Student: What is the target?

Tutor: It is gamma-glutamyl kinase from Roseobacteraceae, or possibly one domain of it.

Student: Here are the sequences, target first: MMIFWEAGLVLLAVPKTGTQAVEAALAADADIVIRNPPVQKHMPLRGYRRSIQPLFSDADTRRLETVAVIREPVAWLGSWYRYRSREDIAGTPNSTRDLDFDAFVQGYLAIPQPAFARVGAQSRFVSADGSTCGVDHLFAYERMDAFLAFLEDRLTRSITLPRTNVSPERNLELESKTLSCFKSVYASDFELHARALDA

The starting binder, an 88-residue minibinder: MDEEEEEDYEDLFEEMSPTTRRAVLQLLVKVTDDDDDDDDDEEYEVEINERSVGIFEDQPVDATIPLEDVEVIEDDERGRVRIRRRRR

Co-folded model of the target and the binder:
Amino acid sequence: MMIFWEAGLVLLAVPKTGTQAVEAALAADADIVIRNPPVQKHMPLRGYRRSIQPLFSDADTRRLETVAVIREPVAWLGSWYRYRSREDIAGTPNSTRDLDFDAFVQGYLAIPQPAFARVGAQSRFVSADGSTCGVDHLFAYERMDAFLAFLEDRLTRSITLPRTNVSPERNLELESKTLSCFKSVYASDFELHARALDA
Amino acid sequence: MDEEEEEDYEDLFEEMSPTTRRAVLQLLVKVTDDDDDDDDDEEYEVEINERSVGIFEDQPVDATIPLEDVEVIEDDERGRVRIRRRRR
Repeated sequence: MMIFWEAGLVLLAVPKTGTQAVEAALAADADIVIRNPPVQKHMPLRGYRRSIQPLFSDADTRRLETVAVIREPVAWLGSWYRYRSREDIAGTPNSTRDLDFDAFVQGYLAIPQPAFARVGAQSRFVSADGSTCGVDHLFAYERMDAFLAFLEDRLTRSITLPRTNVSPERNLELESKTLSCFKSVYASDFELHARALDA
Repeated sequence: MDEEEEEDYEDLFEEMSPTTRRAVLQLLVKVTDDDDDDDDDEEYEVEINERSVGIFEDQPVDATIPLEDVEVIEDDERGRVRIRRRRR
């Protein structure tokens, strides 16, 4: 999370949406940075409102606008699947090394979720009430140009994103039945992403 | 010749202005308390500048984090401080 007083921005960091590159470019200019290396675990909107926002005056709070980037939900799960296939966690409950992507997504849809699939949801991350978008500005990862144009205007500077490390390449094939179930159960994530693409 | 910059984190933390120390501790406490996850390896880093320090001036200090659990990562010439809670 990064806070910019003059621009009036709170940049939330949804996991797997390019937040490392944005932080690398902007952290030196941010007034407050809250990060969680090496695992990009991040404070969701509810956490910001509950724990950080009350530290500020009402006047300061009214000046701050919340911003988030979200990713196409299948690609977002794909990023988690690839990330959790890394060798350093092999053989642990969180590892996806012994799973194909379809099995990973079936785990994500299961109740209770197995450990390897407990990665949260983008709709929950950006929600104040658990179902609706609560951030002031929502952008699509696939339209990074729109997000950067917004930031360049509000921060009155040019922004160049550095390259970051990539996860291992893995097959992301998904059976039609698994995809249909995912779209049904997580309809909110797909709807929010469609809105972000139109921003 | 001065010793290398291998000072104890307690010494660096105590050399901060009371206002800066308060701001950093409040942020670390709030970030740590809100993190209700199942990952024990998580480390939070908080970075704050001079402009932000004054925002915490009138807030009570509610620090429950022992100083031995706090690590100073960077304290730059612009008054920018980066502090992390150590894992146990």

What does the site look like?

Tutor: It includes a target strand from Asp31 to Asn36, with nearby helices and loops. All structures and binding outcomes here are computed rather than measured, and may be mistaken. The starting binder, our first reference, has no dependable pose.

Student: What comes of the binder swaps valine 46 to glutamate and arginine 80 to glutamine?

Tutor: The modelled interface deteriorates. Both swaps lie in strands and make the binder more negative, but neither design docks convincingly, so contacts cannot explain it.

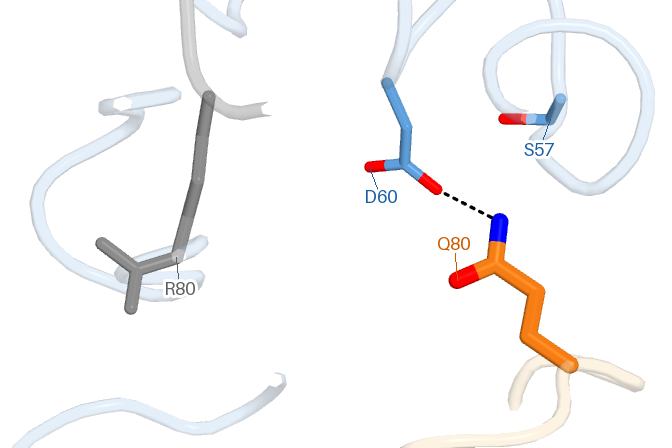
Arginine 80 to glutamine near target Ser57 and Asp60, with the old binder overlaid on the new pose; old side chains are gray, new ones orange and target residues blue. In every panel, a dashed line is a polar contact in that particular model; the discussion ignores those that don't recur across predictions.

Student: And glutamate 47 to arginine with isoleucine 48 to asparagine?

Tutor: Again the modelled interface deteriorates. The binder's first strand has a charge reversed and a hydrophobic side chain made polar, with no reliable pose to interpret.

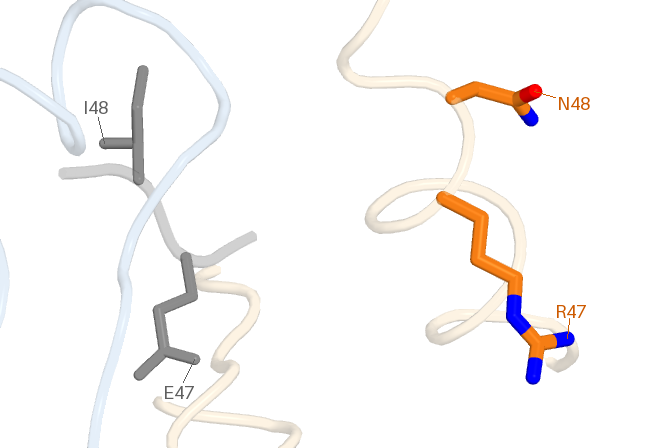
Glutamate 47 to arginine and isoleucine 48 to asparagine, old binder overlaid on the new pose, with no target residue near enough to draw.

Student: What about glutamate 57 to arginine alone?

Tutor: With that swap the modelled interface deteriorates. Reversing this loop charge leaves the binder's placement uncertain.

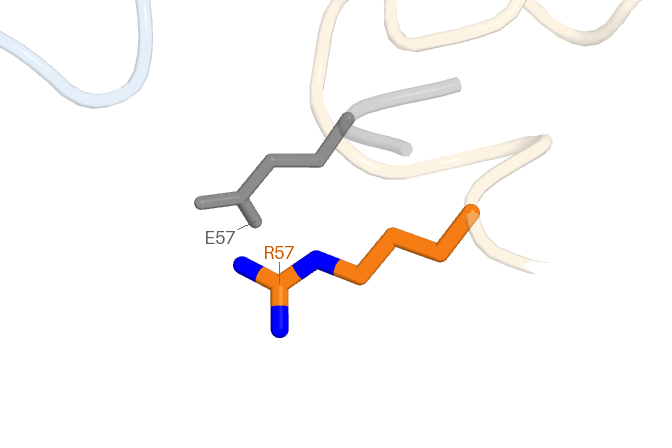
Glutamate 57 to arginine, old binder overlaid on the new pose, with no target residue in range.

Student: Aspartate 34 to glycine, together with glutamate 45 to aspartate?

Tutor: The pair makes the modelled interface deteriorate. Glycine should loosen a binder loop and aspartate shortens a first-strand side chain, but no trustworthy contacts emerge.

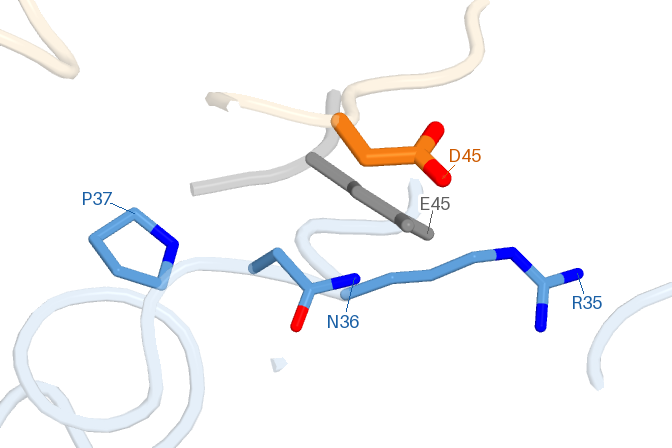
Glutamate 45 to aspartate, beside target Arg35, Asn36 and Pro37.

Student: How do asparagine 49 to tyrosine and arginine 82 to serine fare?

Tutor: The modelled interface deteriorates here too. The first strand gains an aromatic ring and the third loses a charge, while the docking stays unresolved.

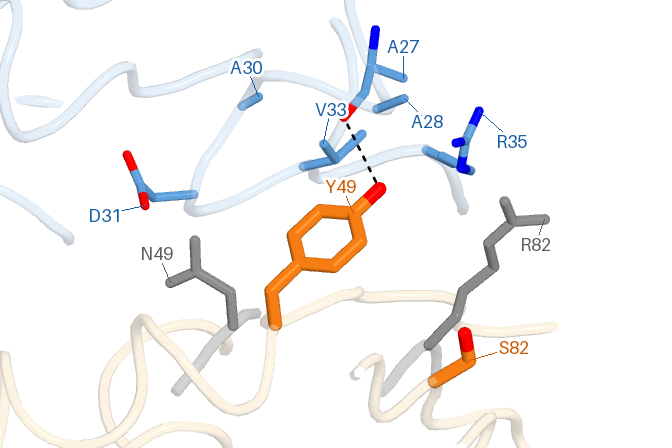
Asparagine 49 to tyrosine and arginine 82 to serine, with target residues including Asp31, Val33 and Arg35.

Student: What about glutamate 43 to threonine and glutamate 45 to valine?

Tutor: In this round the modelled interface deteriorates. Branched, strand-friendly residues replace acids where a loop enters the first strand, without settling the pose. The reference is still the starting binder.

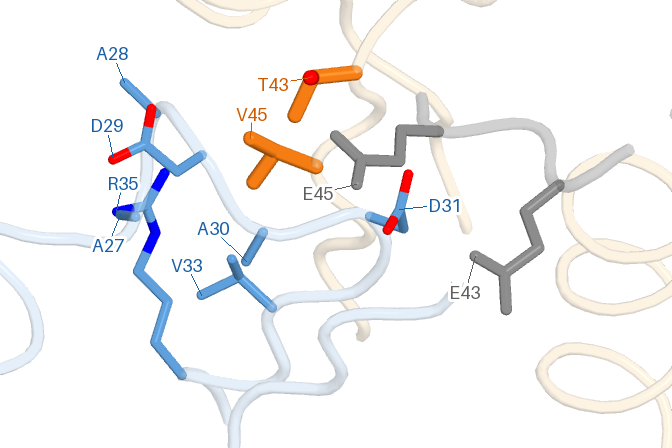
Glutamate 43 to threonine and glutamate 45 to valine, old binder overlaid on the new pose, near target Asp31, Val33 and Arg35.

Student: And isoleucine 55 to histidine with glutamate 57 to arginine?

Tutor: The modelled interface improves, and this becomes the reference. A credible pose now appears. Binder His55 rests against target Trp5 and Asp60, hydrogen-bonds to Asp60, and forms a backbone bond with target Ser57. Binder Arg57 lies along target Leu55, Phe56 and Ser57, hydrogen-bonds to the backbone of target Pro54, Leu55 and Phe56, and makes a salt bridge with target Asp58.

These acidic surroundings plausibly suit a hydrogen-bond donor and a positive charge better than isoleucine and glutamate. Arginine alone did not help, so histidine seems necessary to the gain, though whether it would suffice is untested.

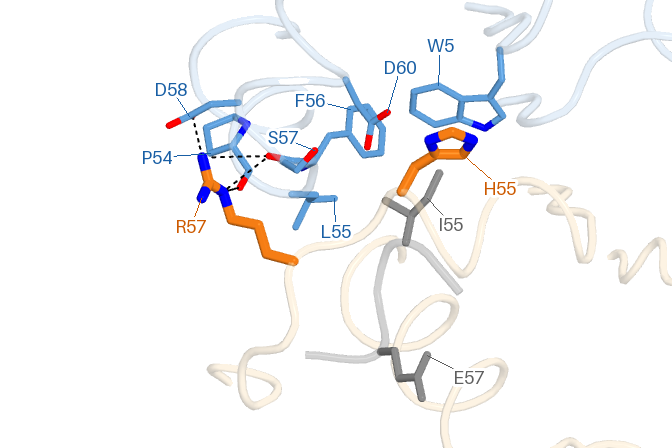
Isoleucine 55 to histidine and glutamate 57 to arginine, with target Trp5, Pro54 through Asp58, and Asp60.

Student: What happens with tyrosine 44 to isoleucine and glutamate 47 to tryptophan?

Tutor: The modelled interface holds about level, so the reference stays. Both sit in the binder's first strand. Tyr44 leans on target Pro37, whereas isoleucine only grazes it and Asn36. Tryptophan keeps Glu47's backbone pairing and packing with target Val33 but loses the salt bridge and packing with target Arg35. Binder Glu45 takes up a salt bridge to that arginine, which may compensate.

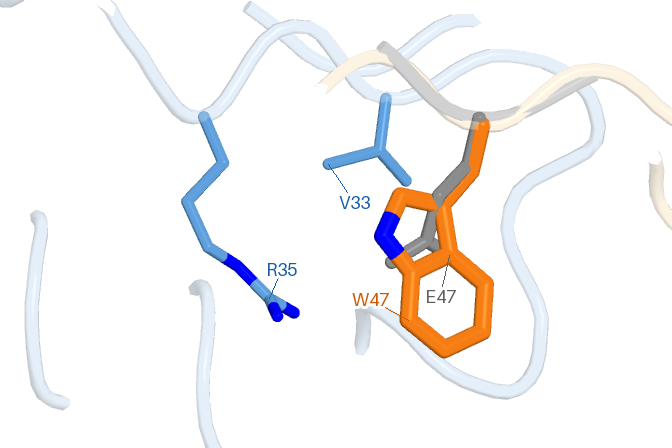
Glutamate 47 to tryptophan, next to target Val33 and Arg35.

Student: Glutamate 45 to glutamine with phenylalanine 56 to alanine?

Tutor: The modelled interface deteriorates, and the pose becomes unreliable again. In the reference, binder Glu45 pairs with the backbone of target Arg35 and Asn36, while binder Phe56, in a loop, nestles against target Ile32, Leu55 and Phe56. Alanine is probably too small for that hydrophobic patch, but the charge lost at 45 could also matter.

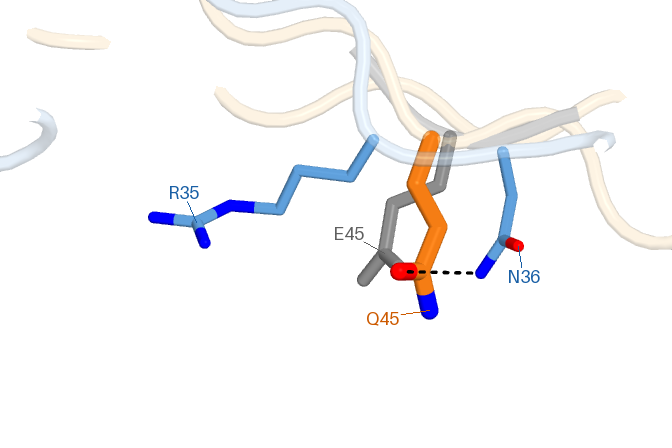
Glutamate 45 to glutamine, beside target Arg35 and Asn36.

Student: How about valine 31 to leucine and tyrosine 44 to isoleucine?

Tutor: Together they improve the modelled interface, and both are carried forward. Leu31, in the binder's first helix, keeps valine's packing against target Ile34 and Gln40 and its backbone hydrogen bond to Gln40. Binder Ile44 sits on target Pro37, as tyrosine did. Leucine suits helices and isoleucine suits strands, which might help, but the contacts show no clear cause and neither swap is isolated.

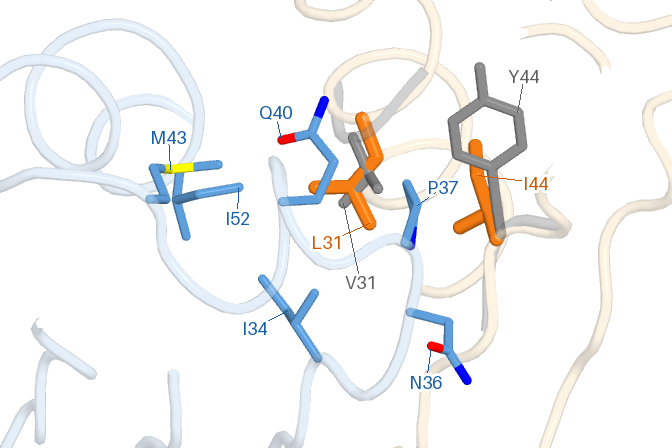
Valine 31 to leucine and tyrosine 44 to isoleucine, with target residues including Ile34, Pro37 and Gln40.

Student: And valine 46 to isoleucine by itself?

Tutor: The modelled interface improves, giving a new reference. Either side chain, projecting from the binder's first strand, touches target Ile34. Isoleucine keeps the branched shape and adds a carbon, so it probably fills that hydrophobic contact more completely.

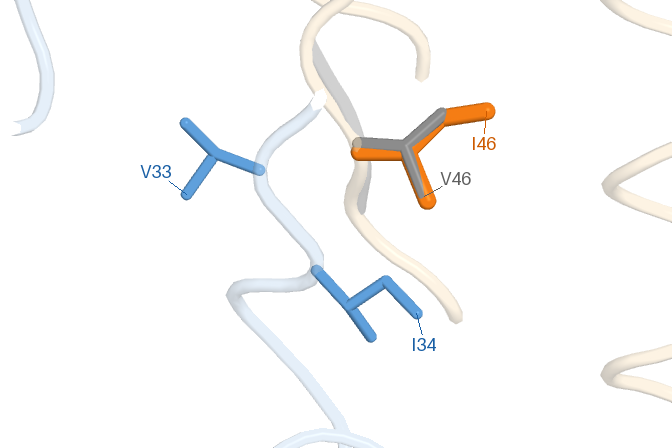
Valine 46 to isoleucine, near target Val33 and Ile34.

Student: What do phenylalanine 56 to leucine and arginine 80 to glutamine do?

Tutor: The modelled interface deteriorates sharply, and neither is kept. Binder Leu56 still meets target Leu55 and Phe56 but no longer reaches Ile32. In the third strand, Gln80 retains arginine's hydrogen bonds to the backbone of target Ala27 and Ala30 but stops packing against Ala28. Both shorter side chains give up contact, so either could contribute.

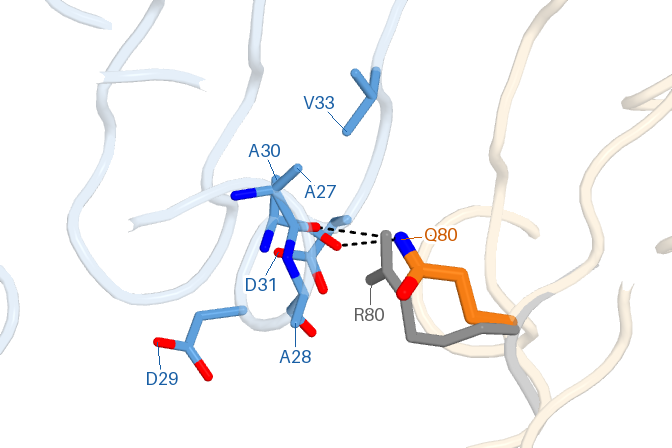
Arginine 80 to glutamine, with target Ala27 through Asp31, and Val33.

Student: What about lysine 30 to glutamine and arginine 85 to tyrosine?

Tutor: This time the modelled interface improves, and both swaps join the reference. Gln30, in the binder's first helix, lies against target Ser51 and Leu55 just as lysine did. Position 85, in the third strand, has no lasting target contact either way. Elsewhere, binder Glu43 and Ser52 gain hydrogen bonds to target Asn36 and Asp31, while binder Arg80 loses its bond to target Ala27. A neutral side chain may sit more comfortably beside leucine, but the credit cannot be divided.

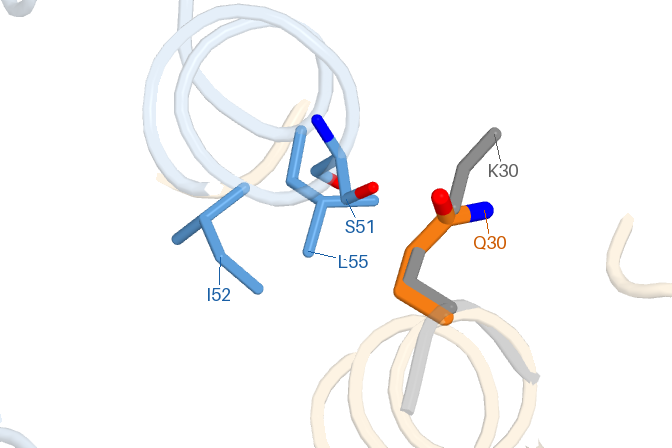
Lysine 30 to glutamine, beside target Ser51, Ile52 and Leu55.

Student: Glutamate 47 to proline?

Tutor: The modelled interface deteriorates by a large margin, so glutamate stays. Proline keeps packing and a backbone bond with target Val33 but loses the salt bridge and packing with target Arg35. Binder Glu45 and Ile46 also lose their packing against target Arg35 and Ile34.

Tryptophan gave up the same salt bridge in a round with little net change, so charge is unlikely to be the whole explanation. Proline lacks a backbone NH and restricts the chain, which probably distorts the paired strand.

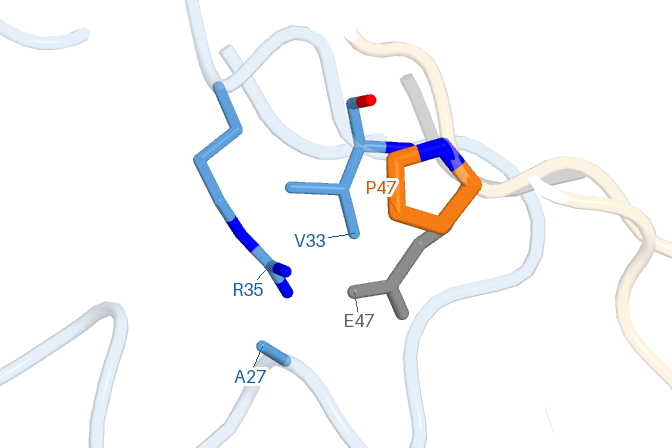
Glutamate 47 to proline, with target Ala27, Val33 and Arg35.

Student: And glutamine 26 to leucine with aspartate 36 to proline?

Tutor: The modelled interface is essentially unchanged, and the reference stands. In the binder's first helix, leucine settles against target Leu55, which glutamine only brushes. Loop position 36 makes no persistent target contact before or after. An added hydrophobic contact does not guarantee a net gain.

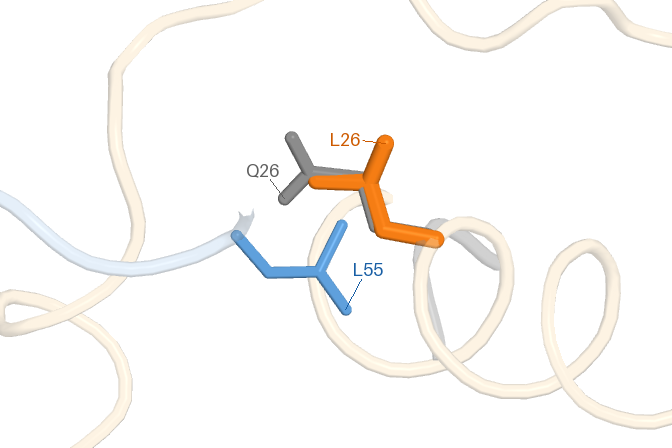
Glutamine 26 to leucine, next to target Leu55.

Student: What comes of arginine 22 to lysine and phenylalanine 56 to leucine?

Tutor: The modelled interface deteriorates, so both are dropped. Position 22, in the binder's first helix, makes no sustained target contact with either residue. Binder Leu56 now touches only target Phe56, losing Ile32 and Leu55. That suggests the missing ring is responsible, in keeping with the other rounds that shrink it, although each includes another swap.

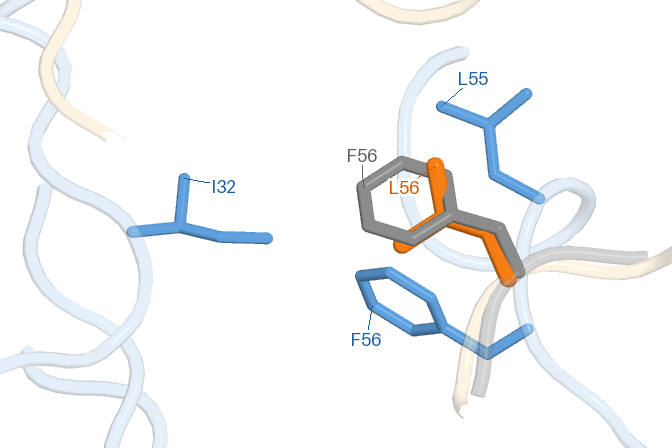
Phenylalanine 56 to leucine, with target Ile32, Leu55 and Phe56.

Student: Which design is best overall?

Tutor: The one carrying Gln30, Leu31, Ile44, Ile46, His55, Arg57 and Tyr85. Its modelled interface is greatly improved over the start, and its pose is predicted with confidence.

Its sequence is: MDEEEEEDYEDLFEEMSPTTRRAVLQLLVQLTDDDDDDDDDEEIEIEINERSVGHFRDQPVDATIPLEDVEVIEDDERGRVRIRYRRR

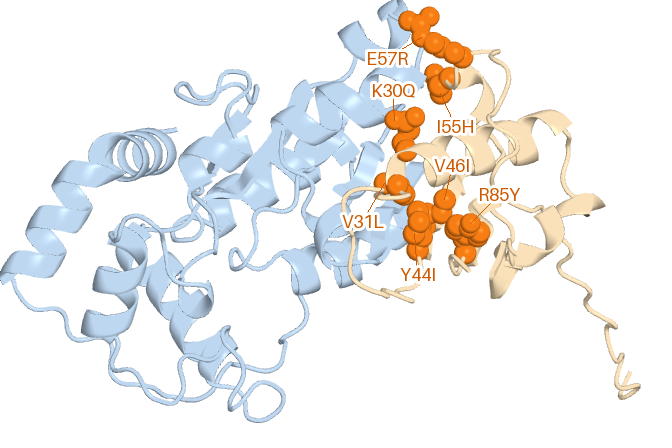
The whole final complex, target pale blue and binder pale orange, with side chains that differ from the start as orange spheres.

Student: So what does this target want from a binder?

Tutor: The predictions favor a strand that pairs with the target's own, through the backbone of binder Glu45, Glu47 and Asn49. Along it, they favor isoleucine at 46 against target Ile34, and accommodate isoleucine at 44 on target Pro37 and an acid facing target Arg35.

In the following loop, they favor His55 and Arg57 together, facing target Asp60 and Asp58, with a large aromatic at 56 spanning target Ile32, Leu55 and Phe56. The binder's helix adds hydrophobic Leu27 and neutral Gln30 against target Leu55, and Leu31 against target Ile34. Binder Arg78 and Arg80 hydrogen-bond to the backbone of target Ala28, though their individual worth is unsettled.

The predictions most clearly disfavor proline at 47 in the paired strand, and they also point away from smaller side chains in place of the binder's Phe56.